The target is a YscF-family type III secretion system protein from Succinatimonas.

Target sequence: MEISGSSFADMIKTGMDNMSEKAEQMKEKMANISSLDSTEDQQAALLEMQFEMGQYNAVMELTANLVKSLSESIKSISQKVS

Starting antibody Fv: VH: QVQLQESGPGLVKPSETLSLTCTVSGGSISSGISQWGWIRQPPGKGLEWIGSISKSGITNYNPSLKSRVTISVDTSKNQFSLKMNSMTAADTAVYYCARDDRRRKKDKGKSGYNYFAYWGQGTLVTVSS VL: QSALTQPPSVSGAPGQRVAISCTGSSANIVNLRYVHWYQQLPRTAPKLLIYGNDERPSGVPDRFSGSQSGTSASLVITGLQPEDEADYFCQSFNLLEFTEVFGTGTKVTVL

The predicted pose of the binder on its target:
């Protein structure tokens, strides 16, 4: 199975769209943390958000690597044309 | 010891909505950082993740089902629920609820991971055609 | 929907070693950073067998072991016993889509 530059672009778009949706969810839940009834509930919500941020950062790292792969594909095509 | 039990109708007519509830005992949905998931298994076939919800309402859904699935949580009743619209014969399956445990890795820059540590016994949902 | 690929079946005599592979789909990039395994005995719910590639929960015998390398993971059962006859599923997380993905399942038959 070969991966073309357009395949990298599609995967980048997928990652970016899903990161945007996740960020919106996290923003809404962060805004509600201070309204929780107890310090224990607030701490649990913050730990939950820390886990979600870890996944978000992993997707960011994966997406950045896909951008690098796309850049290398473009460079390879440019070298053949020139 | 956490136990999960699915409840809801075993028969659904085509085009109608499935509604299932998972009741959690021996532990609290409001404690910890676990997620709460729904997984289904058509008879004689494999497992398909439907979606998961955190106690604070953060959801993730299987993209192929997302347009017709809603998962909700009621921490005061220690329950979470699945609603799936527009049922067809292809949706006939055993439906499981499960607790989705989360683990952090101490390595810098690495995400944690999660796995379905506890499962309900499952409930068969048949969609008659 | 993407799924992790497993062989449909493997078999072995009591006392033997069997291995079950789990690989990502070529149509989608599935991140196999952490692979989990479930045992499903006939007519029962799945049960966690291995998590985090190679960790055994309490109560799981050490003849079950897991490993992961590259785009592939493996569950190994040594000292195969009649009660190990079951379906086995791998599972991982697709980072790009934020989704849980199960393997196609492997039936282990004890001869």
């Amino acid at each position: 199975m070969e991966i073309s530059g357009s395949s990298f672009a599609d995967m980048i778009k997928t990652g970016m769209d899903n990161m945007s949706e996740k960020a919106e969810q996290m923003k809404e839940k962060m805004a509600n943390i201070s309204s929780l009834d107890s310090t224990e509930d607030q701490q649990a919500a913050l730990l939950e958000m820390q886990f979600e941020m870890g996944q978000y950062n992993a997707v960011m790292e994966l997406t950045a690597n896909l951008v690098k792969s796309l850049s290398e594909s473009i460079k390879s095509i440019s070298q053949k044309v020139s | 010891q956490v136990q999960l039990q699915e409840s809801g109708p075993g028969l659904v007519k085509p085009s109608e909505t499935l509604s299932l509830t998972c009741t959690v005992s021996g532990g609290s949905i409001s404690s910890g950082i676990s997620q709460w998931g729904w997984i289904r298994q058509p008879p004689g076939k494999g497992l398909e993740w439907i979606g998961s919800i955190s106690k604070s309402g953060i959801t993730n859904y299987n993209p192929s089902l997302k347009s017709r699935v809603t998962i909700s949580v009621d921490t005061s009743k220690n329950q979470f629920s699945l609603k799936m619209n527009s049922m067809t014969a292809a949706d006939t399956a055993v439906y499981y609820c499960a607790r989705d445990d989360r683990r952090r890795k101490k390595d810098k820059g690495k995400s944690g991971y999660n796995y379905f540590a506890y499962w309900g016994q499952g409930t068969l949902v048949t969609v008659s055609s | 929907q993407s799924a992790l690929t497993q062989p449909p079946s493997v078999s072995g005599a009591p006392g033997q070693r069997v291995a079950i592979s789990c690989t990502g789909s070529s149509a989608n990039i599935v991140n196999l950073r952490y692979v989990h395994w479930y045992q499903q005995l006939p007519r029962t719910a799945p049960k966690l067998l291995i998590y985090g590639n190679d960790e055994r929960p309490s109560g799981v015998p050490d003849r079950f072991s897991g490993s992961q390398s590259g785009t592939s993971a493996s569950l190994v059962i040594t000292g195969l016993q009649p009660e190990d006859e079951a379906d086995y599923f791998c599972q991982s997380f697709n980072l790009l889509e934020f989704t849980e993905v199960f393997g196609t399942g492997t039936k282990v038959t004890v001869l």

All structures and binding outcomes here are computed predictions, not measurements.

## Trial 1: HC N114Q

HC Asn114, in CDR-H3 of the heavy chain (HC; each chain is numbered sequentially), only grazes target Gln55. The predicted effect of N114Q is a probable wash, so the starting design stays. The longer amide brushes target Phe51 as well as Gln55, while Leu96 of the light chain (LC) loses target Thr14. Such light contacts probably add little.

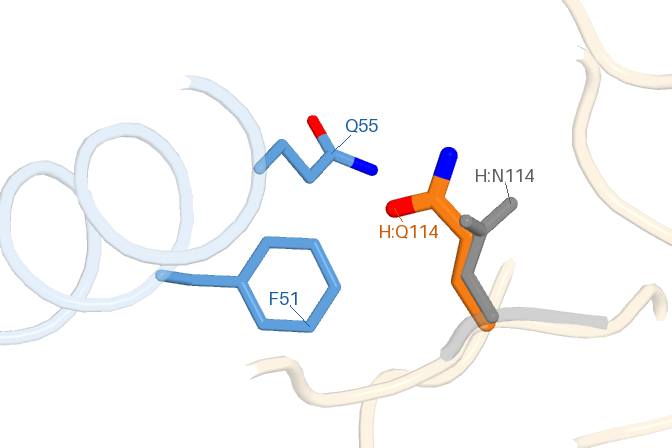
HC N114Q near target Phe51 and Gln55, with the old side chain in gray, the new one in orange and target residues in blue. Here and below, any dashes link polar atoms that lie close in one sampled model; the text follows the consensus of the predictions, so the two can differ.

## Trial 2: LC F98D

LC Phe98, in CDR-L3, rests against target Asn18, Lys22, Gln55 and Val59. Once F98D is introduced, the predicted interaction is about as strong as before, and Phe98 stays. Aspartate keeps Asn18 and forms a salt bridge with Lys22. LC Glu97 gains a backbone hydrogen bond to target Asn18, and LC Leu96 trades target Thr14 for Leu66. The new polar contacts may offset the lost ring.

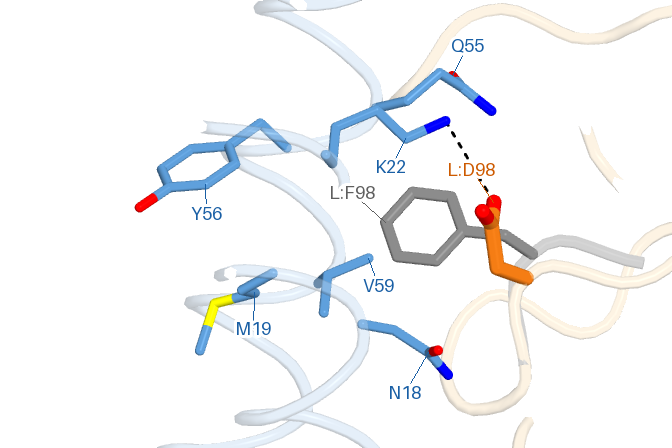
LC F98D with target Asn18, Lys22, Gln55 and Val59.

## Trial 3: HC R102G

HC Arg102, in CDR-H3, lies against target Phe51 and forms a salt bridge with target Glu52. R102G is predicted to bind more loosely than the best design so far and is dropped. Glycine hardly reaches Phe51 and cannot pair with Glu52, although HC Asn114 now packs against Phe51. Arginine probably suits this spot because it offers both a long stem for the ring and a positive tip for the acid.

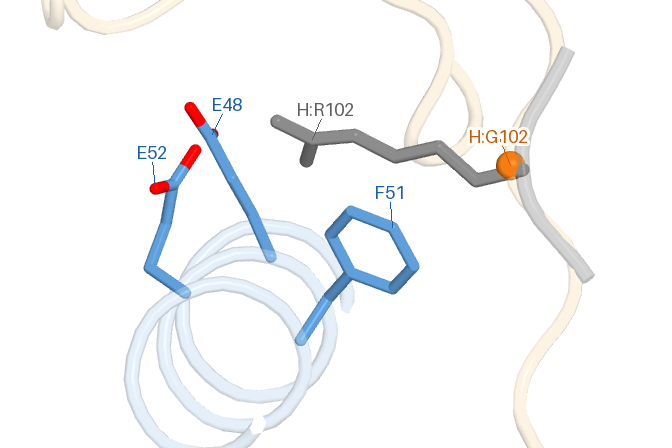
HC R102G with target Glu48, Phe51 and Glu52.

## Trial 4: LC E97Y

LC Glu97, in CDR-L3, makes glancing contact with target Thr14 and Asn18. For E97Y, the prediction is no real change, and the mutation is not kept. Tyrosine settles against Thr14, but covering one small residue apparently brings little benefit.

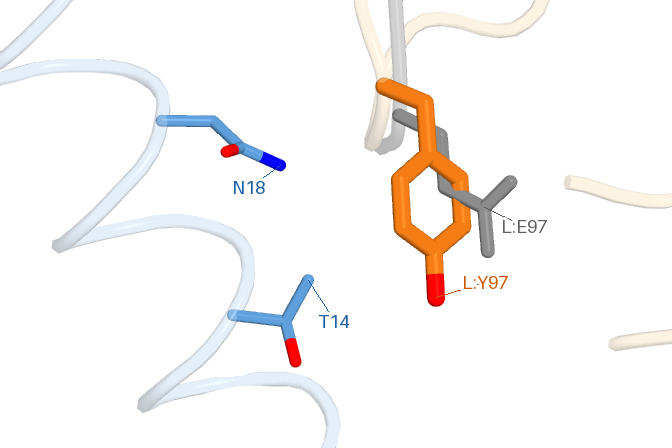
LC E97Y with target Thr14 and Asn18.

## Trial 5: HC R102P

R102P replaces the HC arginine that contacts target Phe51 and Glu52. With proline in place, the predicted interaction weakens sharply, and Arg102 stays. The complex has no reliable modelled arrangement, so new contacts cannot be described. Proline removes the charge, as glycine does, and its rigid backbone may also distort CDR-H3.

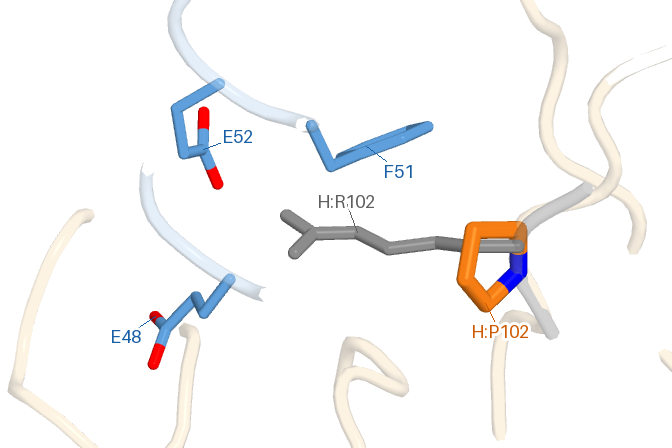
HC R102P with target Glu48, Phe51 and Glu52.

## Trial 6: HC G109P

HC Gly109, further along CDR-H3, just skims target Glu61. G109P is probably indistinguishable from the best design so far in predicted binding and is set aside. Proline makes no consistent contact with the target. This part of the loop seems peripheral enough to tolerate stiffening.

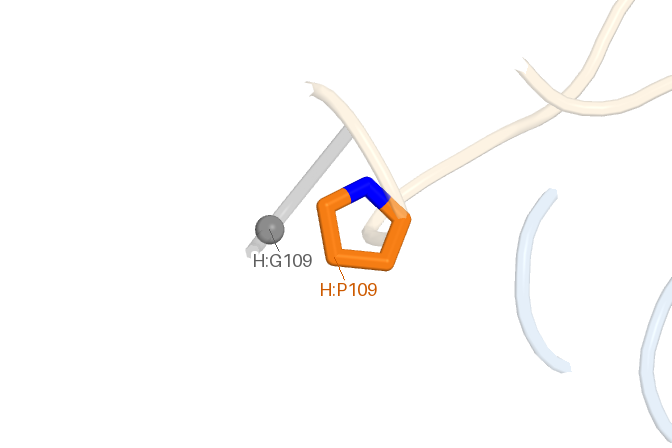
HC G109P, with the old binder laid onto the new pose and no target residue close enough to draw.

## Trial 7: HC S56R

HC Ser56, in CDR-H2, hydrogen-bonds to target Glu48. The computed result of S56R is a probable impairment, so serine stays. Arginine lies against target Leu36 and Ala45 instead of pairing with Glu48. HC Ser111 gains target Gly54, but HC Ile33 loses Glu48 and HC Thr59 loses its backbone hydrogen bond to target Gln25. The bulky side chain may disturb how the neighboring residues sit.

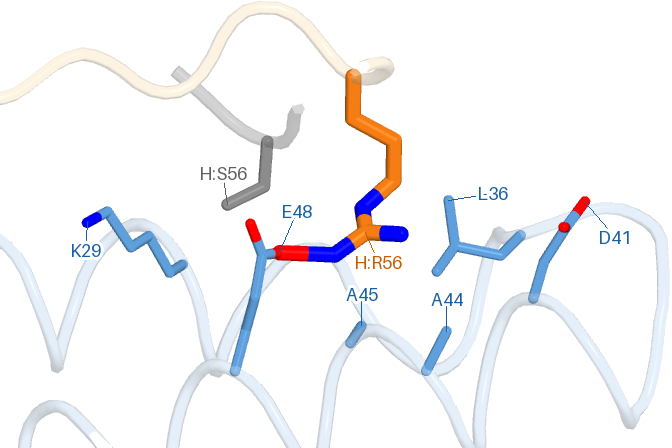
HC S56R with target Leu36, Ala45 and Glu48.

## Trial 8: HC I33V

HC Ile33, in CDR-H1, packs against target Leu47 and Glu48. Once I33V is introduced, predicted binding holds roughly steady, and isoleucine is retained. Valine keeps Leu47 but falls short of Glu48, suggesting that a smaller hydrophobic side chain can do most of the job.

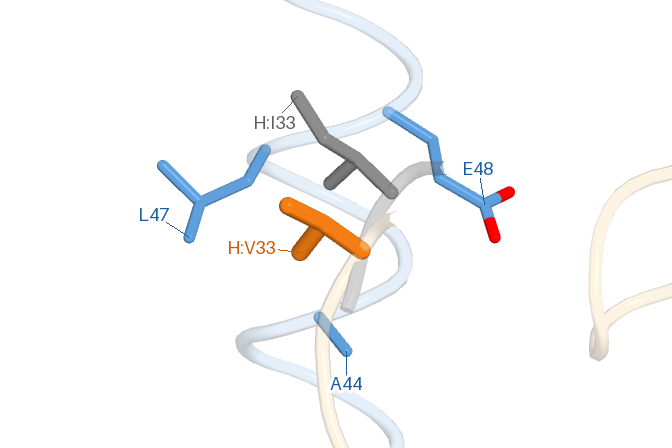
HC I33V with target Ala44, Leu47 and Glu48.

## Trial 9: HC D100G

HC Asp100, near the base of CDR-H3, has no lasting contact with the target. D100G is predicted to bind more tightly and becomes the best design so far. Glycine makes no steady contact either, but HC Thr59 gains a backbone hydrogen bond to target Lys22, and LC Phe98 adds target Met19 and Tyr56. The effect appears indirect: removing the acid or freeing the backbone may let the loops settle more closely.

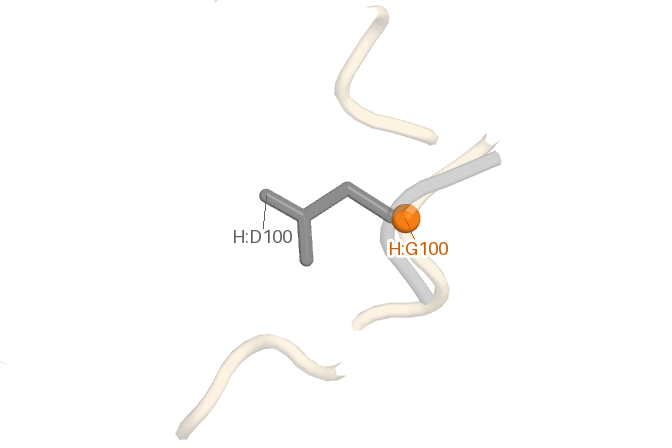
HC D100G, with no target residue close enough to draw.

## Trial 10: HC S54N

HC Ser54, in CDR-H2, hydrogen-bonds to target Glu48. On the D100G design, S54N brings a probable loss of predicted affinity and is discarded. Asparagine only brushes target Glu48 and Glu52. The recently gained contacts of HC Thr59 with target Lys22 and of LC Phe98 with target Met19 also disappear. The larger side chain may keep CDR-H2 from sitting close.

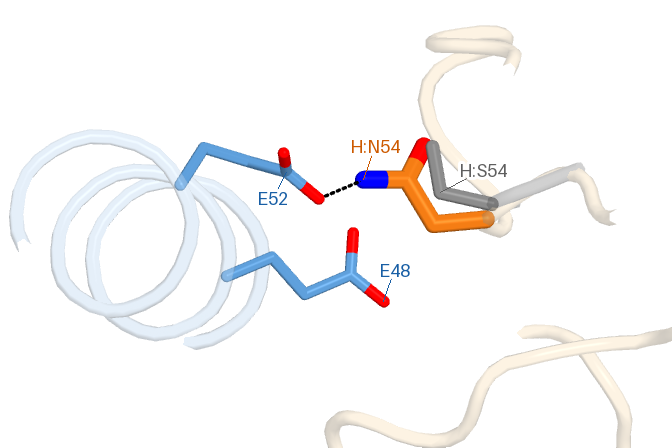
HC S54N with target Glu48 and Glu52.

## Trial 11: LC F98H

LC Phe98 now spans target Asn18, Met19, Lys22, Gln55, Tyr56 and Val59. When F98H goes in, the modelled interaction weakens, so phenylalanine stays. Histidine holds only Asn18. LC Leu96 picks up target Leu66, but HC Thr59 loses its bond to Lys22. Histidine seems to surrender the broad packing without the compensating salt bridge that aspartate made, though aspartate was tried before D100G.

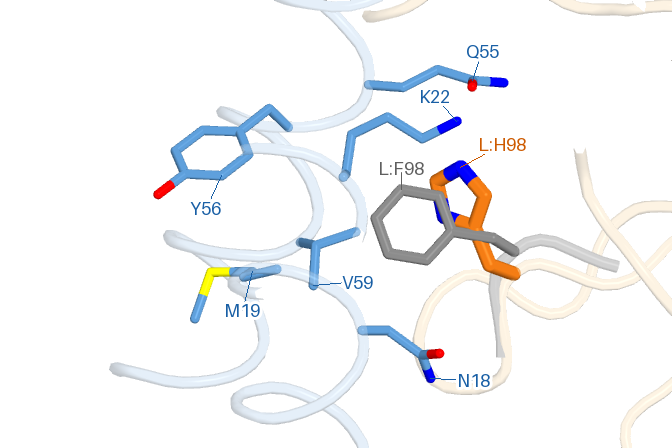
LC F98H with target Asn18, Met19, Lys22, Gln55, Tyr56 and Val59.

## Trial 12: HC S56T

In the current design, HC Ser56 hydrogen-bonds to target Glu48 and meets target Lys29 through packing and a backbone hydrogen bond. S56T comes out about level with the best design so far in predicted binding and is not adopted. Threonine instead contacts target Leu36, Asp41 and Ala45. HC Ile58 gains target Ala45 and Glu48, and HC Thr59 gains a backbone bond to Lys29, while HC Ile33 loses target Leu47, Glu48 and Phe51. These shifts seem to balance, so serine's bond to Glu48 is apparently replaceable.

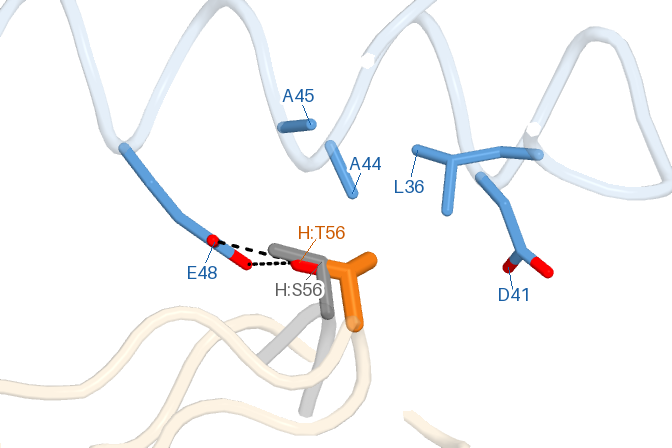
HC S56T with target Leu36, Asp41, Ala45 and Glu48, the old binder laid onto the new pose.

## Trial 13: HC K55R and S111A

HC Lys55, in CDR-H2, rests on target Ala44, while HC Ser111, in CDR-H3, lightly touches target Gly54, Gln55 and Ala58. Together, K55R and S111A give a probable improvement in predicted binding, and both join D100G in the best design so far. Arg55 keeps Ala44 and adds a salt bridge with target Asp41, while Ala111 packs against Gln55. Arginine's reach and alanine's small nonpolar surface could each help, but neither mutation is tested alone.

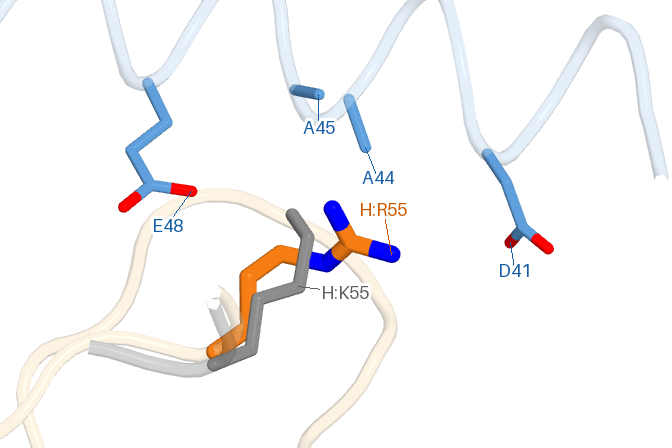
HC K55R with target Asp41, Ala44, Ala45 and Glu48.

## Trial 14: HC Y113R

HC Tyr113, in CDR-H3, has only marginal contact with target Phe51. Once Y113R is introduced, the predicted interaction becomes much weaker, and the mutation is rejected. Arginine finds no steady partner on the target. The contacts do not explain so large a drop. Tyrosine may support the loop's shape, or another positive charge may be unwelcome in an already basic loop.

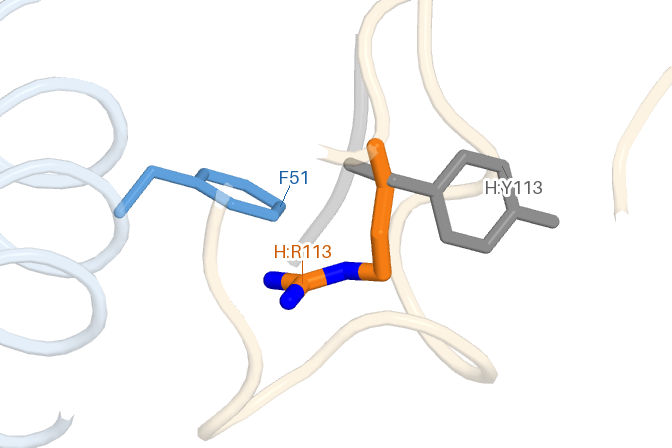
HC Y113R with target Phe51.

## Trial 15: HC N60R and R102Y

HC Asn60, in CDR-H2, hydrogen-bonds to target Lys22, and HC Arg102 engages target Phe51 and Glu52. The N60R and R102Y pair is predicted to bind far more loosely than the best design so far, and neither is kept. Arg60 puts a positive charge beside Lys22, while Tyr102 keeps Phe51 but loses the Glu52 salt bridge. HC Arg55 also loses its salt bridge with target Asp41, HC Ile33 loses Phe51 and HC Ile58 loses target Met49. Repulsion and lost charge pairing are both plausible causes, and their shares cannot be separated.

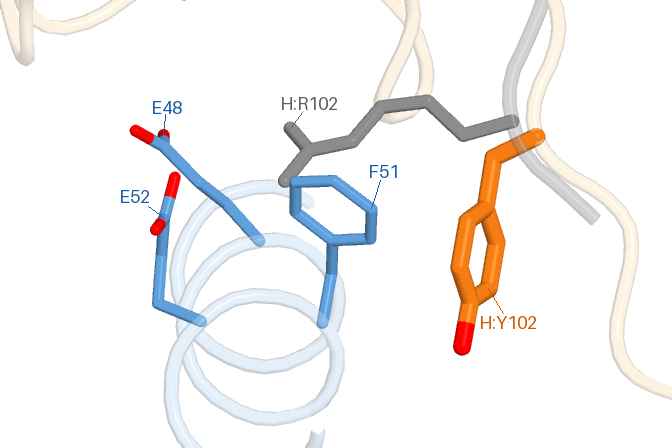
HC R102Y with target Glu48, Phe51 and Glu52.

## Trial 16: HC S30F

HC Ser30, in CDR-H1, sits at the edge of the interface, grazing target Ala44. S30F is a probable wash for predicted affinity and is left out. The ring makes no consistent target contact, so its added hydrophobic surface apparently goes unused.

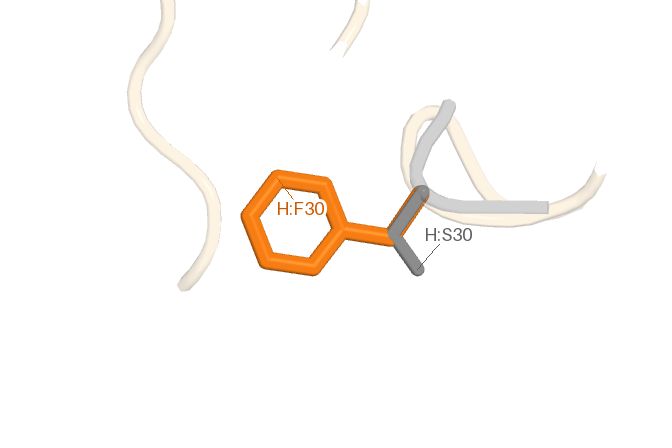
HC S30F, with no target residue close enough to draw.

## Trial 17: HC S54G

S54G removes the HC serine hydroxyl that bonds to target Glu48. With this mutation, the predicted interaction strengthens, and it joins the best design so far. Glycine itself hardly touches Glu48, but HC Arg55 and Ser56 both gain backbone hydrogen bonds to it, and Arg55 also packs against target Ala45. Asparagine and glycine both give up serine's bond, with opposite results. Room or flexibility therefore seems to matter most here, letting the loop's backbone approach the acid.

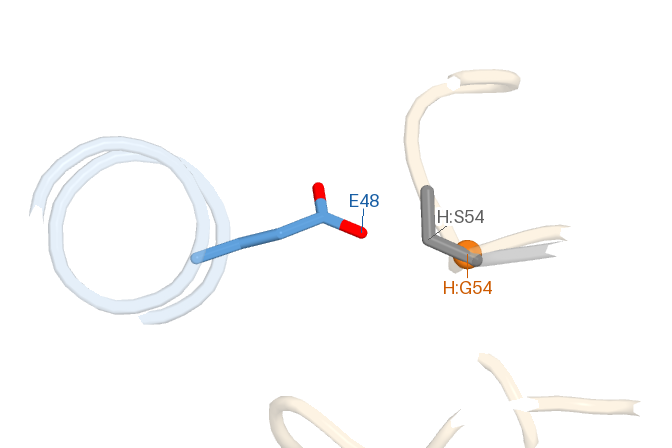
HC S54G with target Glu48.

## Trial 18: HC I33R and R103Y

HC Ile33 now covers target Leu47, Glu48 and Phe51, while HC Arg103, in CDR-H3, only brushes Phe51. With I33R and R103Y together, predicted binding is looser than in the best design so far, and both are dropped. Arg33 keeps only Leu47, and Tyr103 has no steady contact. HC Gln35 gains a hydrogen bond to target Glu52, and LC Phe93 and Phe98 gain target Gln55 and Met19, respectively. However, HC Arg102 loses its Glu52 salt bridge, HC Arg55 loses target Ala45 and HC Ile58 loses target Met49. These losses seem to outweigh the gains, but either mutation could be responsible.

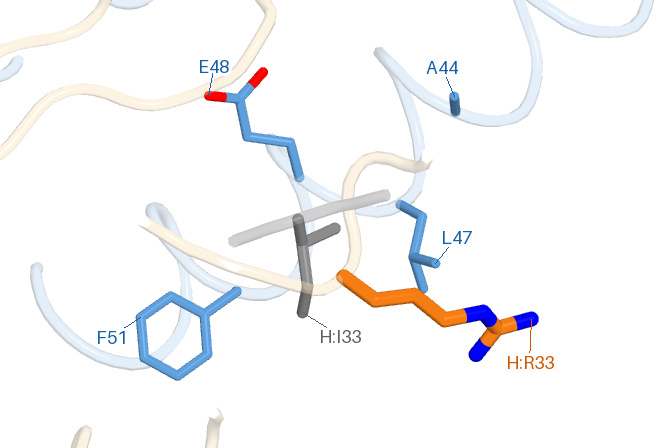
HC I33R with target Ala44, Leu47, Glu48 and Phe51.

## The final design

The best design overall comes from trial 17 and carries HC S54G, K55R, D100G and S111A, with the LC unchanged. It is predicted to bind far better than the starting design, and its interface is modelled with confidence.

Final sequences: VH: QVQLQESGPGLVKPSETLSLTCTVSGGSISSGISQWGWIRQPPGKGLEWIGSIGRSGITNYNPSLKSRVTISVDTSKNQFSLKMNSMTAADTAVYYCARGDRRRKKDKGKAGYNYFAYWGQGTLVTVSS VL: QSALTQPPSVSGAPGQRVAISCTGSSANIVNLRYVHWYQQLPRTAPKLLIYGNDERPSGVPDRFSGSQSGTSASLVITGLQPEDEADYFCQSFNLLEFTEVFGTGTKVTVL

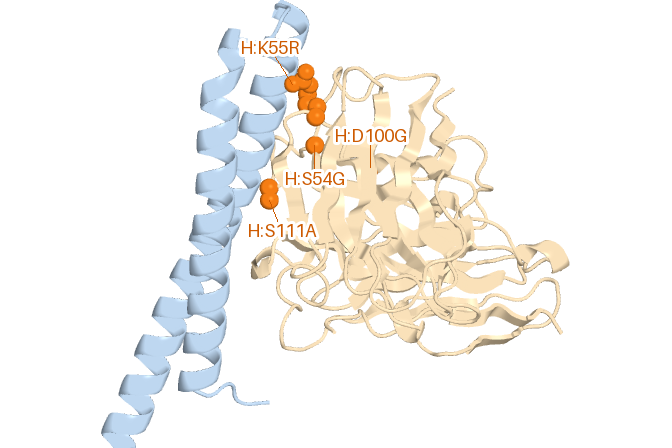
The whole final complex, with the target in pale blue, the binder in pale orange and the side chains that differ from the start as orange spheres.

## What this target wants

The predictions favor positive and hydrogen-bonding partners for the acids on this largely helical surface. HC Arg102 pairs with target Glu52 while lying against Phe51, and every design that replaces it fares worse. HC Arg55 pairs with target Asp41, although its benefit is seen only alongside Ala111. Target Glu48 is held by HC Ser56 and the CDR-H2 backbone, which works best with glycine at HC 54. Glycine is also favored at HC 100, away from direct contact.

Hydrophobic side chains carry much of the rest. HC Ile33 covers target Leu47 and Phe51, with valine tolerated, and HC Ile58 reaches target Met26, Met49 and their neighbors. LC Leu95 and Leu96, both untested, cover target Met11, Ala58, Val59 and Leu62. LC Phe98 spreads from target Asn18 to Val59, and aspartate can stand in for it in the starting design. Around target Lys22, HC Thr59 and Asn60 supply hydrogen bonds, while HC Lys66 pairs with target Glu21.

The predictions argue against asparagine at HC 54, arginine at HC 56 or 113, histidine at LC 98 and especially proline at HC 102. A positive charge beside target Lys22 and arginine at HC 33 are also suspect, though each is tried only with another mutation. Aromatic rings added at the rim, at HC 30 or LC 97, bring no predicted gain.